# Designing a minibinder against a helix-turn-helix regulator

An arginine on one of the target's helices offered a positive charge beside a small hydrophobic patch of alanine and valine. The target was a helix-turn-helix transcriptional regulator from Endozoicomonas atrinae, and the binder had 87 residues. All structures and binding effects described here were computed, and none was measured.

Target sequence: MITVKGNKYELDCLQVTPRQAEFIILLAEGHSQRQIAAMNGVSYQAVTARLSVVKEKLQANNAVEIVAICFAEGWMRKIQEETHG

Starting binder sequence: MSELEKEILKVLNKFRKKTLEKVKKGEVEDTEEELADYINVMSRKIVVKKFGKEALEKSKELLKEFNKELLEEAKEALKEYKEKKAQ

A model of the two together, with the target as the first chain:
Amino acid sequence: MITVKGNKYELDCLQVTPRQAEFIILLAEGHSQRQIAAMNGVSYQAVTARLSVVKEKLQANNAVEIVAICFAEGWMRKIQEETHG
Amino acid sequence: MSELEKEILKVLNKFRKKTLEKVKKGEVEDTEEELADYINVMSRKIVVKKFGKEALEKSKELLKEFNKELLEEAKEALKEYKEKKAQ
């Protein structure tokens, strides 16, 4: 099982590819789809295409529901700060 | 090929044309692995939406062959897109 880590959240790749998980995490971290496109050097349409696959896999109606499902299923969680040395 | 399969193929050929146009413009996935995932998921979605779940089961082999062929065409289009972008 692959777990993708962002800045605030991590996501277990149980039904999505790691590249799909990267975009889901960016959405959960508050980025718009246009910001995601700019951050990744791809077109807005490429972002919507990848999220369309995720919507179909998760039977989600929109990006907000994608994030909600990932949290509700326990696949996504806040990254826990490790104890310091 | 059954009459149902002929109708399914007409719809799939529209999807094929649109997908190849998008690949050539960089409007879909940019790796072969993700492109294969896109084709598989979205072609299955179209068959279910237009013809129902039973039609998907009856057209499994047609869809498998269609997706394989489209992926090869899309790979070539993706290679061409990447070569132009790298210039």
């Amino acid at each position: 099982m692959i777990t993708v880590k962002g800045n605030k959240y991590e996501l277990d790749c149980l039904q999505v590819t790691p590249r799909q998980a990267e975009f889901i995490i960016l959405l959960a971290e508050g980025h718009s789809q246009r910001q995601i496109a700019a951050m990744n050097g791809v077109s807005y349409q490429a972002v919507t295409a990848r999220l369309s696959v995720v919507k179909e896999k998760l039977q989600a109606n929109n990006a907000v529901e994608i994030v909600a499902i990932c949290f509700a299923e326990g696949w996504m969680r806040k990254i826990q700060e490790e104890t310091h040395g | 090929m059954s009459e149902l399969e002929k109708e399914i193929l007409k719809v799939l050929n529209k999807f094929r044309k649109k997908t190849l146009e998008k690949v050539k413009k960089g409007e879909v996935e940019d790796t072969e692995e993700e492109l294969a995932d896109y084709i598989n998921v979205m072609s299955r979605k179209i068959v279910v939406k237009k013809f129902g779940k039973e039609a998907l089961e009856k057209s499994k082999e047609l869809l498998k062959e269609f997706n394989k062929e489209l992926l090869e065409e899309a790979k070539e289009a993706l290679k061409e897109y990447k070569e132009k972008k790298a210039q």

The binder met that arginine, Arg50, with a loop and laid its second helix across the patch. Each mutant was made from the best design so far and compared with it.

## Glu27→Met, Tyr38→Phe and Met42→Ile

The binder's loop residue Glu27 lay against target Gln45, while Tyr38 covered Ala49 and Val53, and Met42 touched Ser52 and Val53. Predicted binding after these replacements was greatly reduced. All three new residues kept the same partners, so the contacts did not explain the loss.

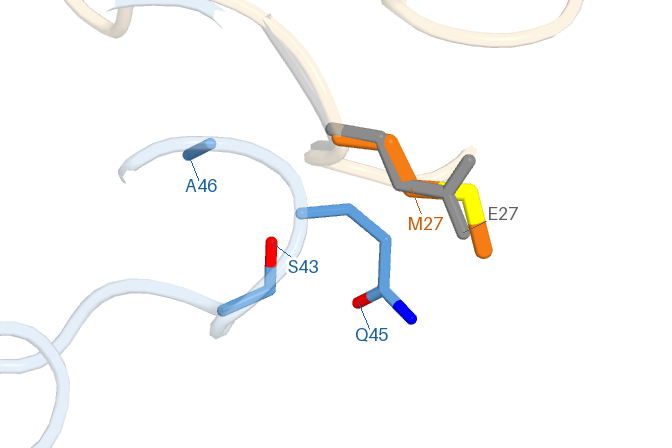
Glu27→Met near target Ser43, Gln45 and Ala46, with the old side chain gray, the new one orange and target residues blue. Here and below, any dashes link polar atoms that lie close in one sampled model; the discussion ignores those that don't recur across predictions.

## Glu27→Leu

Here only Glu27, the neighbor of target Gln45, was replaced. The modelled complex held less tightly than the starting one. Leucine still touched Gln45, but this polar edge probably suited a carboxylate better than a hydrocarbon.

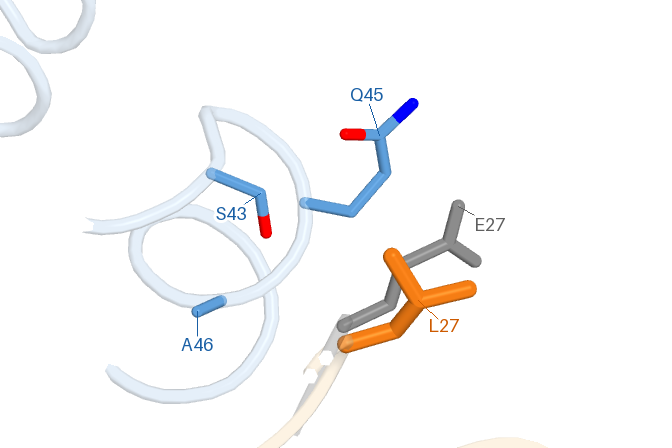
Glu27→Leu beside target Ser43, Gln45 and Ala46.

## Glu34→Ser

In the second helix, Glu34 hydrogen-bonded to target Thr17 and rested against Thr17 and Arg19. The replacement left predicted affinity about where it was, and was not kept. Serine only grazed Arg19, suggesting that the glutamate's contacts had added little.

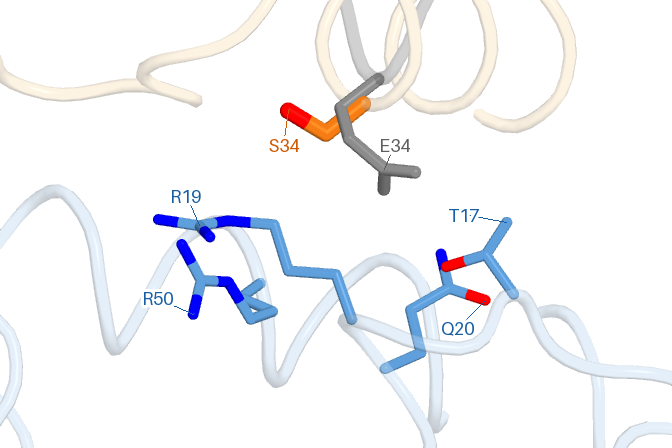
Glu34→Ser with target Thr17, Arg19, Gln20 and Arg50.

## Glu27→Met, Asp37→Gln and Tyr38→Ile

Glu27 touched target Gln45, and Tyr38 covered Ala49 and Val53. Asp37, in the second helix, hydrogen-bonded to Gln20 and formed a salt bridge with Lys57. Computed binding fell sharply. The mutant could not be placed reliably on the target, leaving the role of each replacement unresolved.

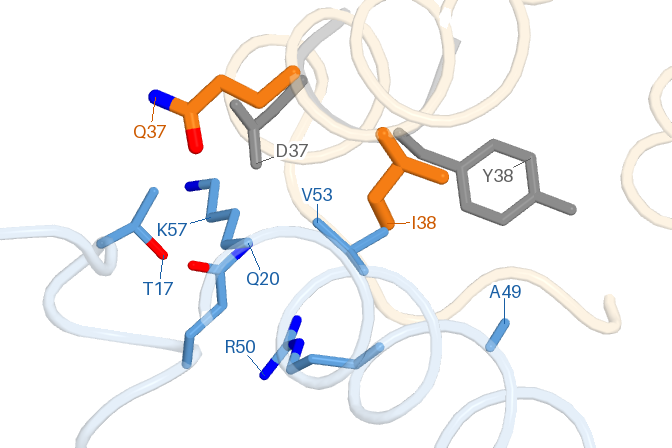
Asp37→Gln and Tyr38→Ile, laid onto the earlier pose, near target Gln20, Ala49, Val53 and Lys57.

## Glu29→Pro, Asp37→Pro and Lys45→Arg

The loop's Glu29 paired with target Arg50, Asp37 engaged Gln20 and Lys57, and Lys45 leaned on Glu56. This mutant was predicted to bind far less tightly, with no dependable pose. Acidic partners had been removed, and proline, lacking a backbone NH, may also have disrupted the helix.

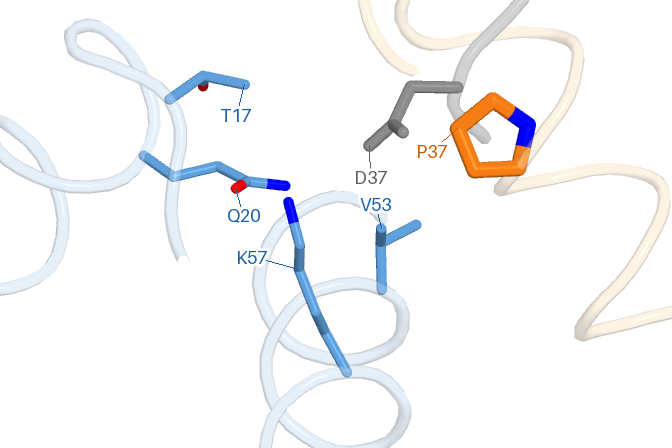
Asp37→Pro with target Thr17, Gln20, Val53 and Lys57.

## Lys85→Arg

Lys85, in the binder's third helix, only brushed target Gly41. Arginine left the expected affinity essentially unchanged and was not retained. It hydrogen-bonded to the Gly41 backbone, but such a peripheral bond may gain little over bonding to water.

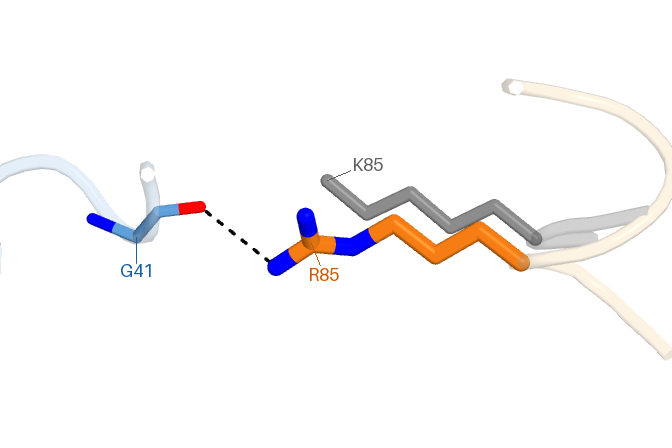
Lys85→Arg beside target Gly41.

## Val41→Leu

Val41, in the second helix, nestled against target Val53, Glu56 and Lys57. Predicted binding after the replacement was much weaker. Leucine kept Glu56 and Lys57 but lost Val53, while binder Glu33 reached Thr17 and Met42 reached Glu56. The longer side chain probably fitted poorly and shifted the helix.

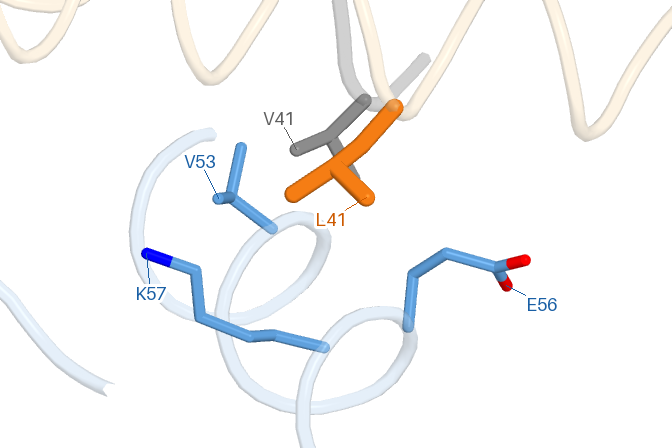
Val41→Leu against target Val53, Glu56 and Lys57.

## Glu27→Gln, Asp30→Phe and Lys45→Arg

Glu27 touched target Gln45, the loop's Asp30 formed a salt bridge with Arg19, and Lys45 met Glu56. The modelled complex was far weaker than the starting one, and its geometry was uncertain. Removing negative charge near the target's arginines was a plausible cause, though no replacement was isolated.

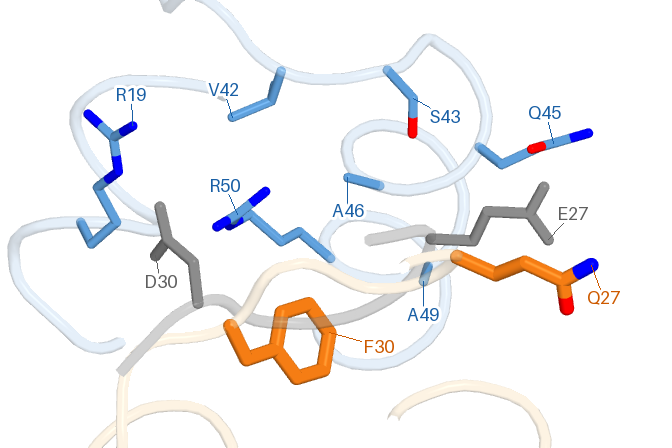
Glu27→Gln and Asp30→Phe near target Arg19, Ser43, Gln45 and Arg50.

## Asp37→Gln

This mutant changed only Asp37, the partner of target Gln20 and Lys57. Predicted affinity ended up much lower. Glutamine touched Thr17 and hydrogen-bonded to Lys57, but the salt bridge and the Gln20 bond disappeared, and binder Met42 left Val53. A longer, neutral amide apparently could not stand in for the short acid.

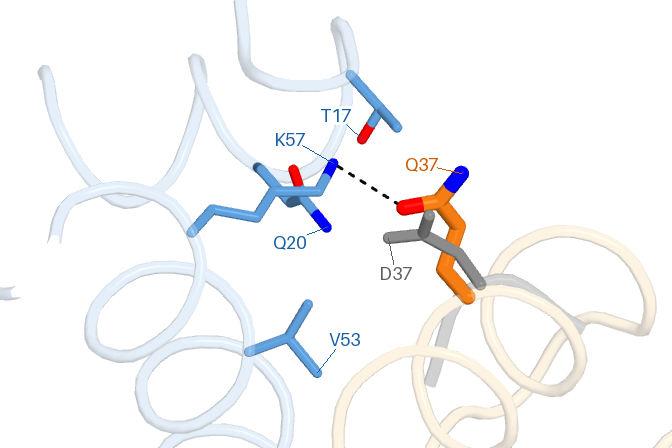
Asp37→Gln among target Thr17, Gln20, Val53 and Lys57.

## Glu27→His, Val41→Lys and Met42→Asn

Glu27 bordered target Gln45, while Val41 and Met42 both packed around Val53. Computed binding was greatly reduced, and no trustworthy pose emerged. Polar groups over the hydrophobic patch, including a positive charge near Lys57, may have contributed.

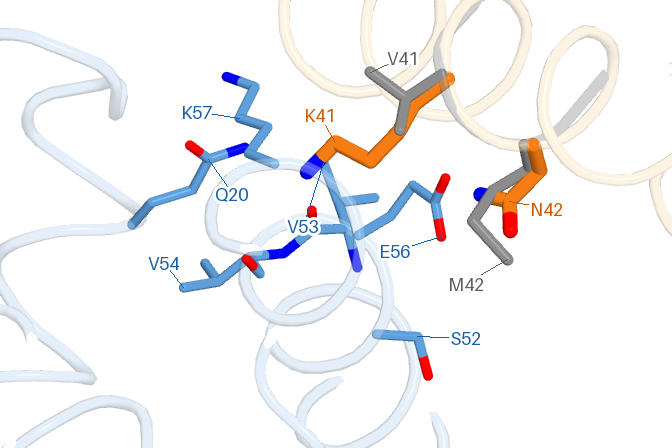
Val41→Lys and Met42→Asn, laid onto the earlier pose, near target Ser52, Val53, Glu56 and Lys57.

## Asp37→Asn

Asp37, bonded to target Gln20 and Lys57, was exchanged for an amide of nearly the same shape. The mutant was predicted to bind far less tightly. Asparagine only skimmed Thr17, Gln20, Val53 and Lys57. Since both amides had fared poorly, the negative charge itself seemed to matter.

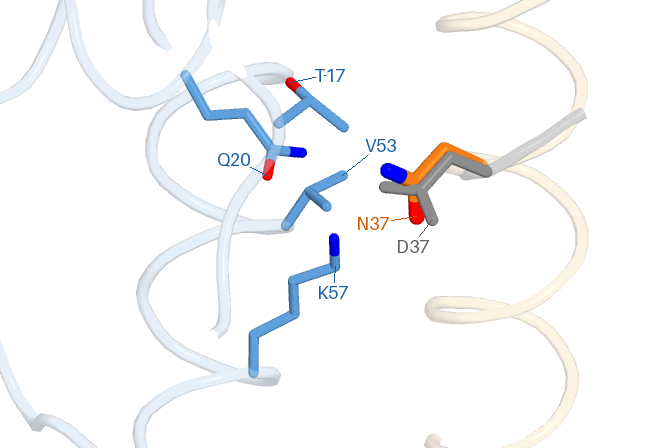
Asp37→Asn among target Thr17, Gln20, Val53 and Lys57.

## Glu29→Lys

Glu29 lay along target Arg50 and formed a salt bridge with it. Reversing its charge left the expected affinity far lower. The binder had no reliable placement, consistent with repulsion between lysine and arginine.

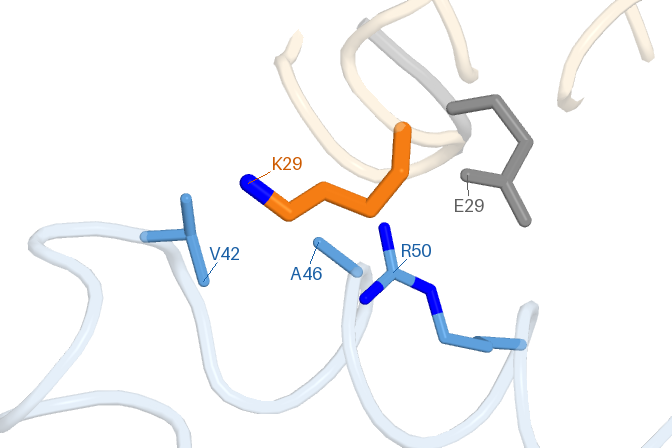
Glu29→Lys near target Val42, Ala46 and Arg50.

## Glu27→Met, Glu29→Met and Lys85→Leu

Glu27 met target Gln45, Glu29 paired with Arg50, and Lys85 grazed Gly41. Predicted binding dropped steeply. Met27 kept Gln45, Met29 touched Ala49 and Arg50, and Leu85 made no lasting contact. Binder Glu34 gave up its packing on Thr17 and paired with Arg50. Hydrophobic contact probably could not repay the loop's lost charge.

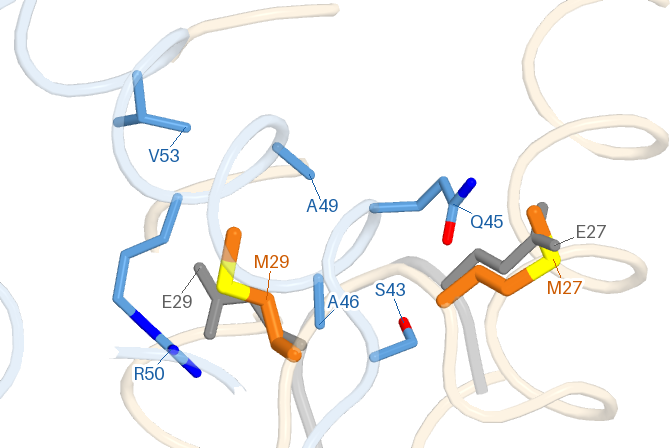
Glu27→Met and Glu29→Met near target Gln45, Ala49 and Arg50.

## Glu27→Asp, Glu29→Asp and Glu34→Asp

These glutamates faced target Gln45, Arg50, and Thr17 with Arg19, respectively, and each was shortened by a methylene. The modelled complex bound more tightly, and this mutant became the best design so far.

Asp27 kept Gln45 and gained a hydrogen bond to Ser43. Asp29 retained the Arg50 salt bridge, and Asp34 added one with Arg19 while holding Thr17. Shorter acids may have positioned the same charges with less flexibility to lose, although the credit could not be divided.

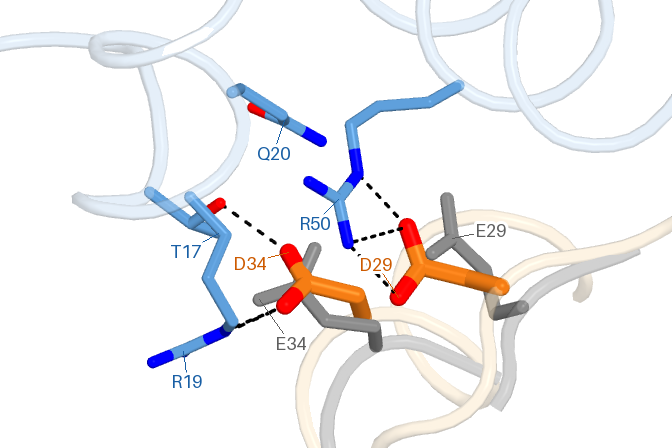
Glu34→Asp and Glu29→Asp with target Thr17, Arg19, Gln20 and Arg50.

## Asp27→Glu, Asp29→Ala and Asp34→Glu

In the new design, Asp27 engaged target Ser43 and Gln45, Asp29 held Arg50, and Asp34 held Thr17 and Arg19. Replacing them lowered predicted affinity, so the aspartates stayed.

Binder Glu27 and Gly26 both lacked the earlier bonds to Ser43, Ala29 scarcely reached Arg50, and Glu34 traded Thr17 for Arg50. Asp30 bridged both arginines, which perhaps compensated in part.

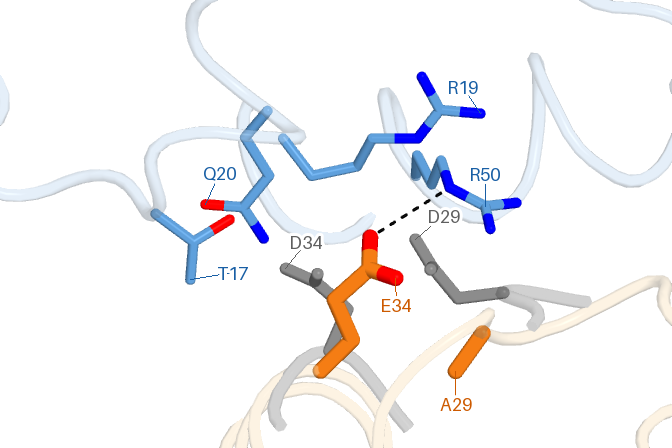
Asp34→Glu and Asp29→Ala with target Thr17, Arg19, Gln20 and Arg50.

## Glu33→Gln, Asp34→Ser and Lys45→Arg

In the second helix, Glu33 and Asp34 each touched target Thr17 and paired with Arg19, while Lys45 met Glu56. Computed binding was much weaker than for the best design so far.

Gln33 lost steady contact and Ser34 barely reached Arg19, though Arg45 formed a salt bridge with Glu56 and Asp30 with Arg19. Serine alone had been tolerated in the starting design, so losing the neighboring acids together, or losing the better-placed aspartate, may have been responsible.

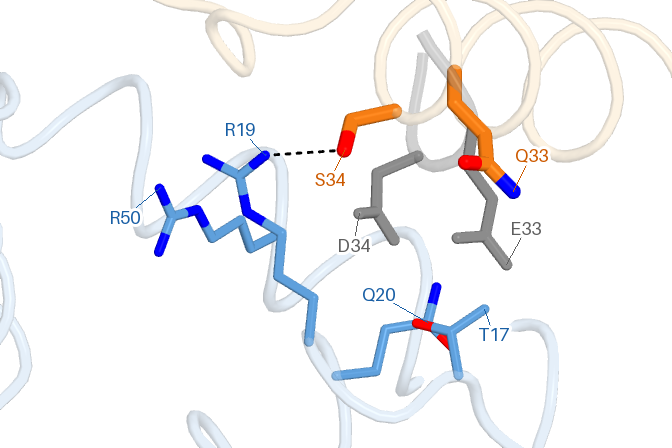
Asp34→Ser and Glu33→Gln with target Thr17, Arg19, Gln20 and Arg50.

## Tyr38→Arg

Tyr38 covered target Ala49 and Val53. The complex with this mutant was predicted to be tighter than that of the best design so far, and the replacement was kept.

Arginine preserved the packing, presumably through its aliphatic stem, and hydrogen-bonded to the Ala49 backbone. The binder's loop contacts also changed: Asp29 released Arg50, the Val28 backbone bonded to it, and Asp30 paired with both Arg19 and Arg50. The gain may have come from the new bond, this rearrangement, or both.

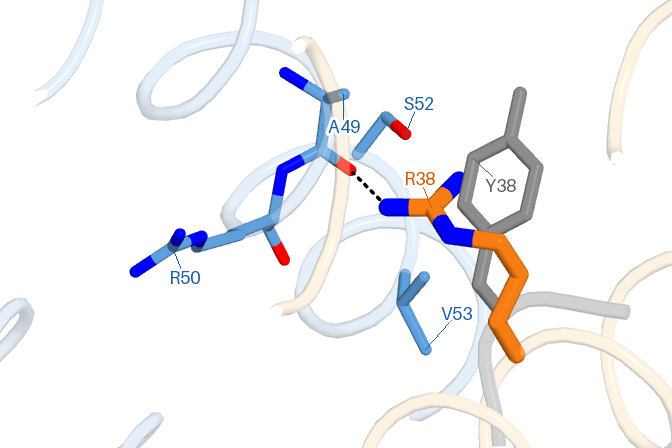
Tyr38→Arg with target Ala49, Arg50, Ser52 and Val53.

## The final design

The best design overall carried Glu27→Asp, Glu29→Asp, Glu34→Asp and Tyr38→Arg. It was predicted to bind far better than the start, with a confidently modelled interface.

Final binder sequence: MSELEKEILKVLNKFRKKTLEKVKKGDVDDTEEDLADRINVMSRKIVVKKFGKEALEKSKELLKEFNKELLEEAKEALKEYKEKKAQ

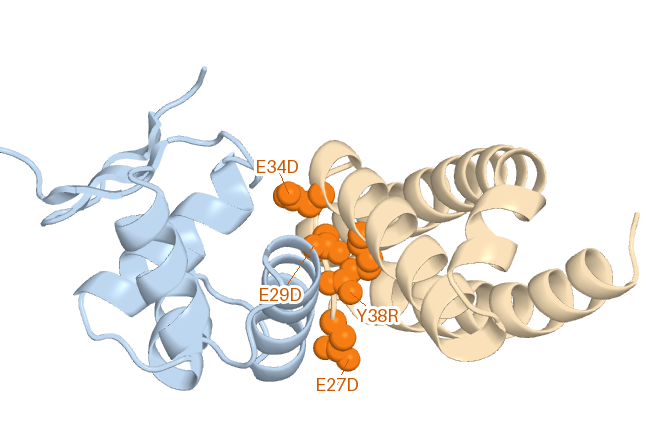
The final complex, with the target pale blue, the binder pale orange and side chains that differ from the start as orange spheres.

## What this target wants from a binder

The predictions favored short acids facing the target's basic and polar residues. The clearest case was binder Asp37, between Gln20 and Lys57. Asp27 served Ser43 and Gln45, Asp30 paired with Arg19 and Arg50, and Glu33 and Asp34 lay against Thr17. An acid remained the best-supported choice at position 29, although its salt bridge was absent from the final model.

Around target Val53, the models favored compact Val41, with Met42 alongside and Arg38 combining packing with a backbone hydrogen bond. Binder Lys45 completed the interface by pairing with Glu56.

The predictions argued against neutral amides at binder position 37, leucine at 27 or 41, and lysine at 29. They also discouraged combinations that stripped several acids from the binding face. An extra contact helped little at the periphery, and did not rescue mutants that had given up close packing or charge complementarity.